Designing a nanobody against a partition protein

Target, a partition protein from Pseudomonadota: MNIVGPTGFKELLAADSVQDTVIRGEIKGLVIALRVGEKDFVLGRSRGGVRYFYSIDGAASVLIQYGINQFDLDLRGWLPRTLTKNQKRQSLPGSTSEDI

Starting nanobody, numbered sequentially along its chain: AVQLQASGGGFVQPGGSLRLSCAASGFTLGIVAMGWFRQAPGKEREFVSYIRLPIDITYYEDSVKGRFTISRDNSKNTVYLQMNSLRAEDTATYYCAAKLGGLGVRSEENYDYWGQGTQVTVSS

Folding the sequences together gives this model.
């Protein structure tokens, strides 16, 4: 899995190198995925590692801050809280921040 | 609907400077990028620069890099193109454009709204 930090993501966007963006469900939470050529990356944190979100609104807000208002959702690995009886929202990844 | 008003063109000697403005009105909250294009007589319109909003990610065509700077005024929905060290080859009609969505920013087809051109003439 290729990880790109916020600075690298901005550079890829500036060069018009990002072809697609997807909010993707994974076991630890939602990630922002992007395609550059034939390679797939996930958005990382400035301090390293993958950035996870616990809500679609949180992930979408980050994309919108980067000027990206069209993107796909792939939620096969994730359920929103309103559809889980066990309140899986406490199943947090290593990050607690949705905003930058 | 978005309306764009480009201004600031004029006549300048080689080595001189001009500052172009593009004022946006109407539904401006949906704009994700603004760009500048130019067209010299007898040539195709070419990309010059863009700014992706709101965090101001910028990019420049190679022939203007280091001489042109794109910026904006948050309070006035206006984008600027500061053009320094102007050359005769920069002579063109300059157009601003606005994009409401998607990722591509370097070609004309990526932009949804266009301003009227403003003429820049660089001659001794």
């Amino acid at each position: 899995m290729n990880i790109v930090g916020p600075t690298g993501f901005k550079e890829l966007l500036a060069a018009d190198s990002v072809q697609d963006t997807v909010i993707r469900g994974e076991i630890k939470g939602l990630v922002i995925a992007l395609r550059v050529g034939e390679k797939d990356f996930v958005l990382g944190r400035s301090r390293g590692g993958v950035r996870y979100f616990y809500s679609i609104d949180g992930a979408a807000s980050v994309l919108i801050q980067y000027g990206i208002n069209q993107f796909d959702l792939d939620l096969r690995g994730w359920l929103p809280r309103t559809l889980t009886k066990n309140q899986k929202r406490q199943s947090l990844p290593g990050s607690t921040s949705e905003d930058i | 609907a978005v309306q764009l008003q480009a201004s600031g063109g004029g006549f300048v000697q080689p080595g001189g400077s001009l500052r172009l403005s593009c004022a946006a009105s109407g539904f401006t909250l949906g704009i994700v990028a603004m760009g500048w294009f130019r067209q010299a007589p007898g040539k195709e319109r070419e990309f010059v620069s863009y700014i992706r909003l709101p965090i101001d990610i910028t990019y420049y065509e190679d022939s203007v890099k280091g001489r042109f700077t794109i910026s904006r005024d948050n309070s006035k929905n206006t984008v600027y193109l500061q053009m320094n060290s102007l050359r005769a080859e920069d002579t063109a009609t300059y157009y601003c454009a606005a994009k409401l969505g998607g990722l591509g920013v370097r070609s004309e087809e990526n932009y949804d709204y266009w301003g009227q051109g403003t003429q820049v003439t660089v001659s001794s």

All structures and shifts in binding described here are computer predictions, with no measurement to confirm them.

1. What does L103Y do, given that Leu103 in the binder's CDR3 loop lies against target Val18, Gln19, Asp20 and Ile68? Computed binding goes down, and the starting design stays. The candidate cannot be placed reliably on the target, but tyrosine's ring may be too bulky for this partly hydrophobic patch.

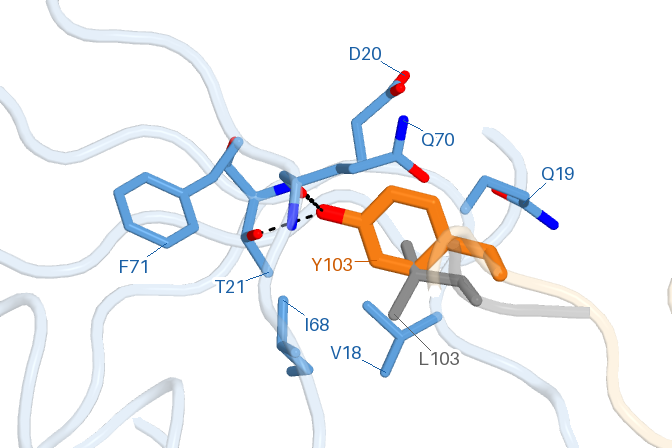
L103Y, with the old side chain in gray, the new in orange, and target residues including Val18, Gln19, Asp20 and Ile68 in blue. Here and below, any dashes link polar atoms that lie close in one sampled model; the text counts only contacts that most of the models share.

2. What about G102D next door, where glycine's backbone hydrogen-bonds to target Gln70? Computed binding goes down sharply, and the substitution is dropped. No dependable bound structure emerges. The loop may need glycine's flexibility, or may have no room for a charged side chain here.

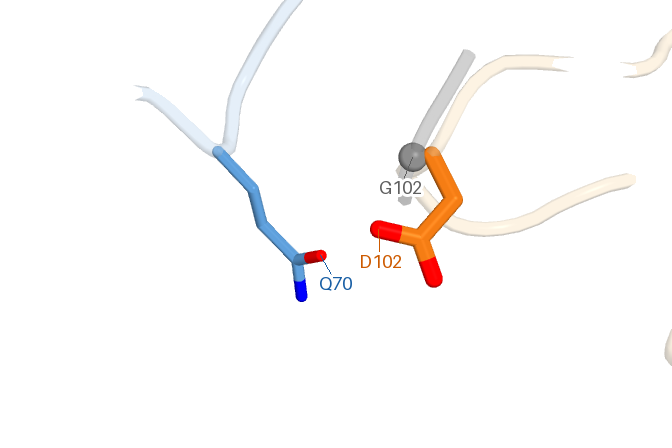
G102D beside target Gln70.

3. How do G30I in CDR1 and G101S in CDR3 fare together, when Gly30 only grazes target Asn69, and Gly101 grazes Asn69 and Gln70? Computed binding goes up, making this the best design so far. Ile30 has no stable target contact, and Ser101 touches as lightly as glycine did. Binder Ile57 loses contact with target Lys10, and binder Gly102 its bond to Gln70. The contacts do not explain the gain, and neither substitution can be credited alone.

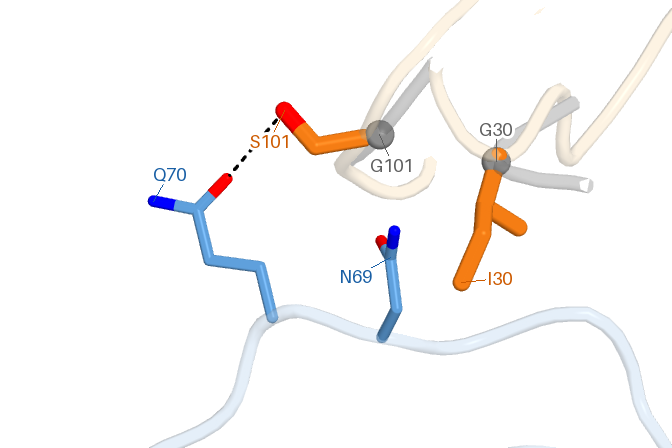
G30I and G101S with target Asn69 and Gln70.

4. What follows from V105A in CDR3, where valine rests on target Asp16 and hydrogen-bonds to it through the backbone? With alanine, computed binding goes up, and the substitution is kept. The backbone bond survives without the packing, while binder Ile57 regains target Lys10 and binder Ser101 settles against target Gln70. Less hydrophobic bulk beside a charged aspartate may let the nanobody seat better.

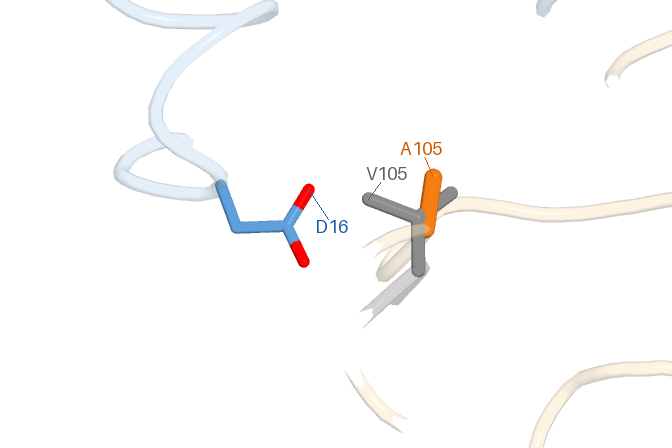
V105A beside target Asp16.

5. How does R52L fare in CDR2, where arginine lies along target Leu13, Tyr66 and Gly67 and hydrogen-bonds to Gly67's backbone? Computed binding goes down steeply, so Arg52 stays. The new contacts are uncertain, but leucine is shorter and its side chain cannot donate a hydrogen bond, a likely reason for the loss.

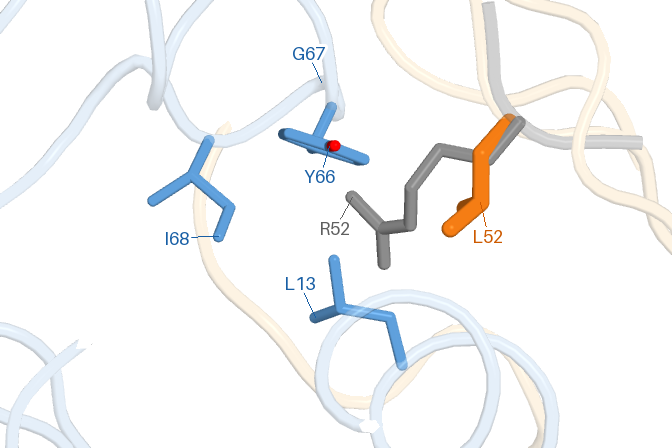
R52L with target Leu13, Tyr66, Gly67 and Ile68.

6. What does V32I do in CDR1, where valine sits against target Gly67? Computed binding goes up, and this candidate becomes the best design so far. Ile32 touches target Asn69 as well as Gly67. Its extra carbon probably fills a little more space while preserving valine's branching near the backbone.

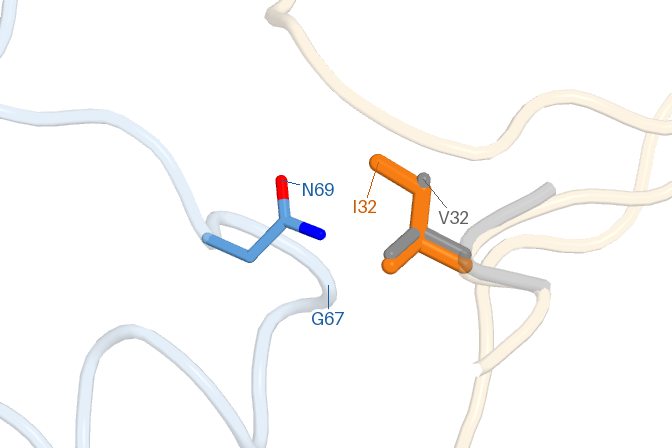
V32I with target Gly67 and Asn69.

7. What happens with S101N, now that binder Ser101 both touches and hydrogen-bonds to target Gln70? Computed binding is about level, and serine is retained. Asparagine keeps the contact without the hydrogen bond, while the backbone of binder Gly102 bonds to Gln70 again. One bond may compensate for the other.

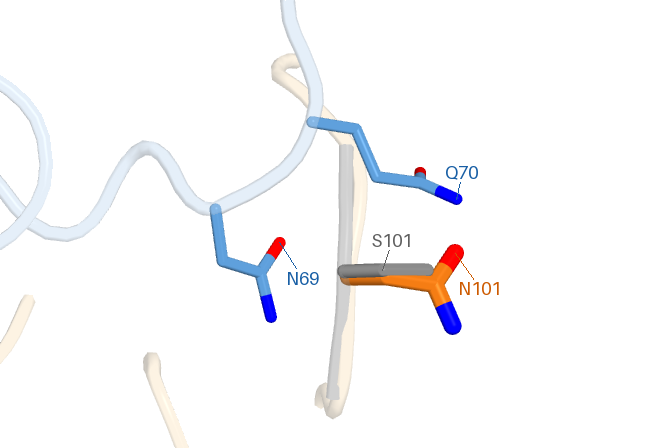
S101N with target Asn69 and Gln70.

8. What about L100V in CDR3, where leucine's backbone hydrogen-bonds to target Asn69? Here computed binding goes down, and leucine stays. The backbone bond persists, binder Arg52 gains a salt bridge with target Asp16, and binder Gly102 bonds to target Gln70. These contacts do not account for the loss; leucine may help support the loop itself.

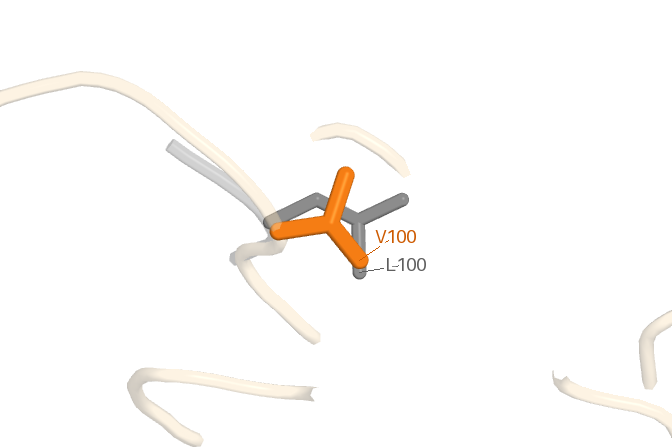
L100V, with no target residue near enough to be drawn.

9. What comes of pairing Y50P with R52Q in CDR2, where Tyr50 touches target Ala14 and hydrogen-bonds to the Leu13 and Ala14 backbone, and Arg52 contacts target Leu13, Tyr66 and Gly67? Computed binding goes down a long way, and neither is kept. No trustworthy complex is predicted. Proline lacks tyrosine's hydroxyl and may distort the backbone, while glutamine has less reach than arginine, but their effects cannot be separated.

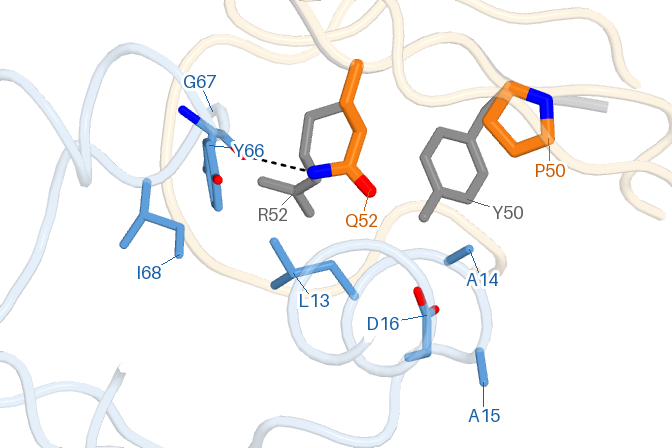
Y50P and R52Q with target residues including Leu13, Ala14, Tyr66 and Gly67.

10. How do I32L and S101M fare together, replacing the isoleucine against target Gly67 and Asn69 and the serine bonded to target Gln70? Computed binding goes down sharply, and both are discarded. Leu32 keeps the same partners, but Met101 only brushes Asn69 and Gln70. Binder Arg52 exchanges its bond and packing with Gly67 for a salt bridge to target Asp16, and binder Leu103 loses target Val18. Either substitution could be shifting the wider interface.

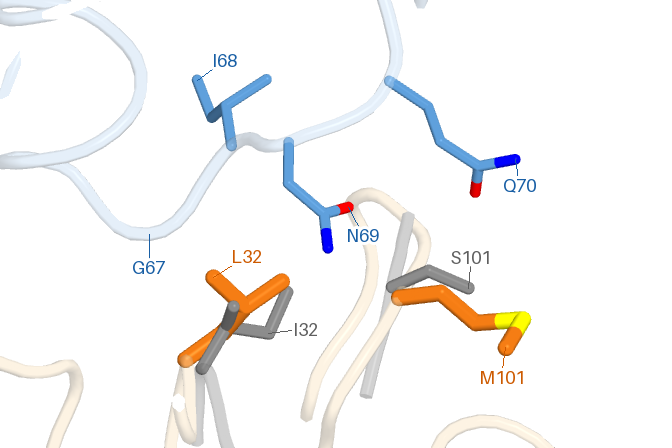
I32L and S101M with target Gly67, Ile68, Asn69 and Gln70.

11. What is the effect of P54Q in CDR2, where proline leans on target Gln65? Computed binding goes down greatly, so proline remains. Glutamine still touches Gln65, but target Gly67 loses its backbone-to-backbone bond with binder Leu53 and its packing with binder Arg52. Binder Ile32 also leaves target Asn69. Proline's rigid ring probably holds the neighboring backbone in position.

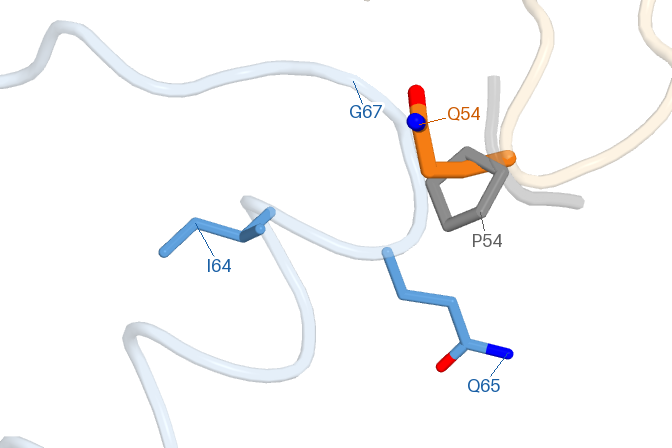
P54Q with target Ile64, Gln65 and Gly67.

12. What if L103F and A105Y come together, replacing the leucine on target Val18, Gln19, Asp20 and Ile68 and the alanine whose backbone bonds to target Asp16? Computed binding goes down steeply, and the pair is dropped. With no reliable bound arrangement to inspect, crowding by either aromatic ring is plausible but unproven.

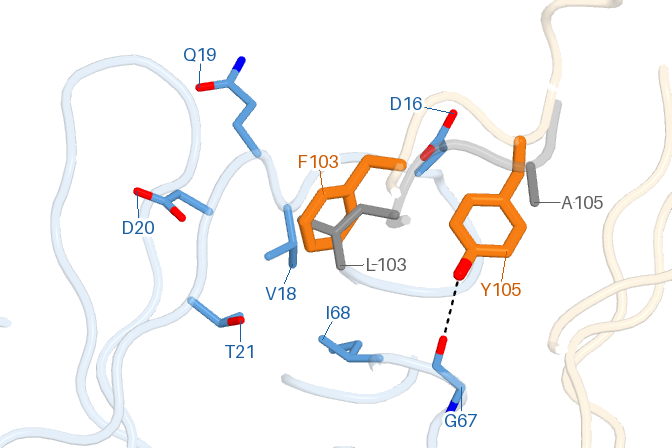
L103F and A105Y with target residues including Asp16, Val18, Gln19, Asp20 and Ile68.

13. What does S101G do, restoring glycine in place of the serine that touches and bonds to target Gln70? Computed binding holds about steady, and the best design so far keeps serine. Gly101 skims target Asn69 and Gln70, and the backbone bond from binder Gly102 to Gln70 returns. As with asparagine, that bond may substitute for serine's.

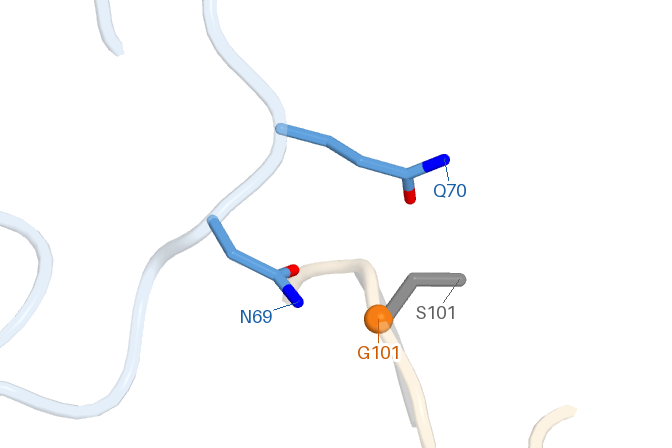
S101G with target Asn69 and Gln70.

14. How does L103R fare, putting a positive charge where leucine meets target Val18, Gln19, Asp20 and Ile68? Computed binding goes down sharply, and leucine is retained. The candidate has no dependable placement. Despite the nearby acidic Asp20, a long charged side chain probably suits Val18 and Ile68 poorly.

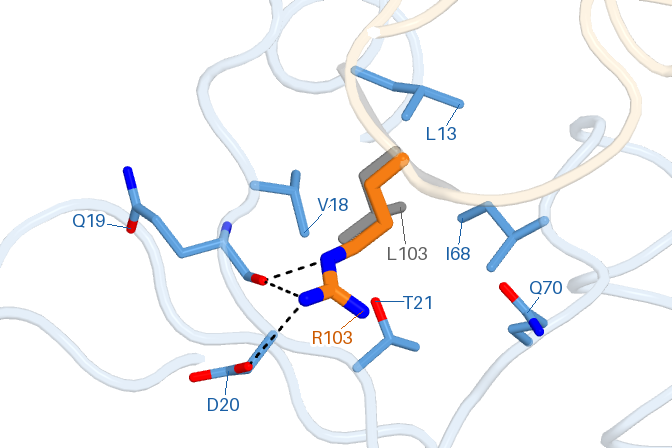
L103R with target residues including Val18, Gln19, Asp20 and Ile68.

15. And L103D, which brings a negative charge to leucine's place on that same patch? Again computed binding goes down a long way, so Leu103 stays. The bound structure is uncertain. Aspartate is branched like leucine and no larger, suggesting that hydrophobic character matters here as well as size.

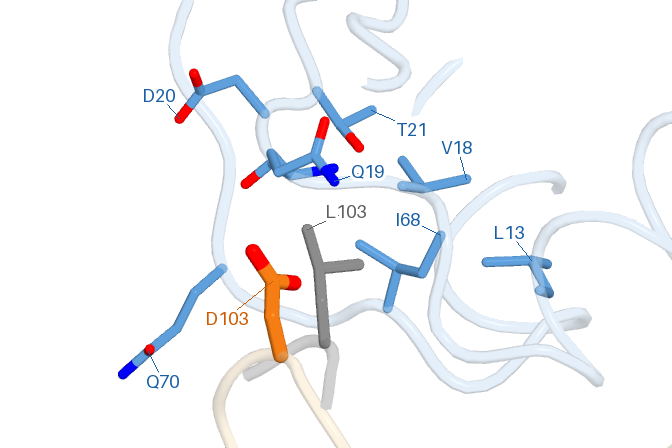
L103D with target residues including Val18, Gln19, Asp20 and Ile68.

16. What happens with N110D in CDR3, where asparagine makes no lasting contact with the target? Computed binding goes down steeply, and the substitution is not kept. Asp110 sits near the like charge of target Asp16, and binder Arg52 loses its packing against target Gly67. Repulsion between the aspartates is the likely cause.

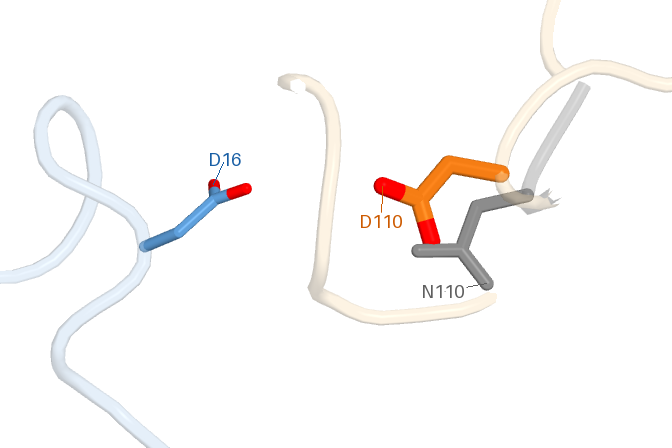
N110D beside target Asp16.

The best design overall is candidate 6, carrying G30I, V32I, G101S and V105A. Its computed binding is far above that of the start, and its interface is predicted with moderate confidence.

Final sequence: AVQLQASGGGFVQPGGSLRLSCAASGFTLIIIAMGWFRQAPGKEREFVSYIRLPIDITYYEDSVKGRFTISRDNSKNTVYLQMNSLRAEDTATYYCAAKLSGLGARSEENYDYWGQGTQVTVSS

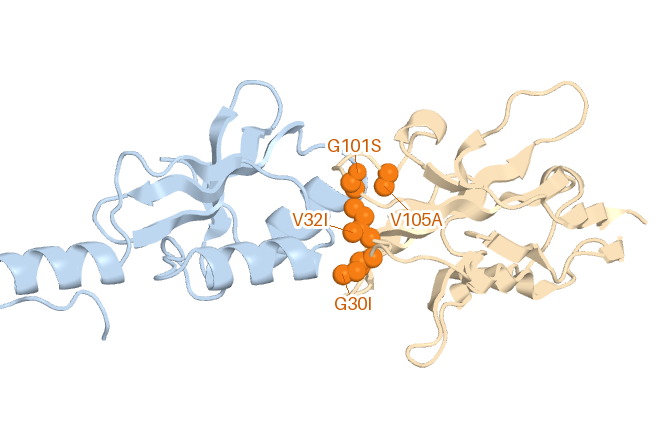
The whole final complex, with the target pale blue, the binder pale orange and side chains that differ from the start as orange spheres.

The predictions favor a binder that hydrogen-bonds to the target's backbone at Leu13 to Ala15 and at Gly67. In CDR2, that means Tyr50's hydroxyl, the long hydrogen-bond donor Arg52, and a rigid Pro54 beside the bonding backbone of Leu53. Binder Ile55, Ile57 and Tyr59 add packing against the target's helices, and in CDR1 isoleucine is preferred to valine at position 32.

In CDR3, the predictions favor a medium-sized hydrophobic leucine at 103, glycine at 102, leucine over valine at 100, and a small alanine at 105, which joins binder Arg106 in bonding to target Asp16. Position 101 accepts serine, asparagine or glycine about equally. They disfavor tyrosine or either charge at 103, aspartate at 102, leucine at 52, glutamine at 54, and a negative charge at 110 close to target Asp16.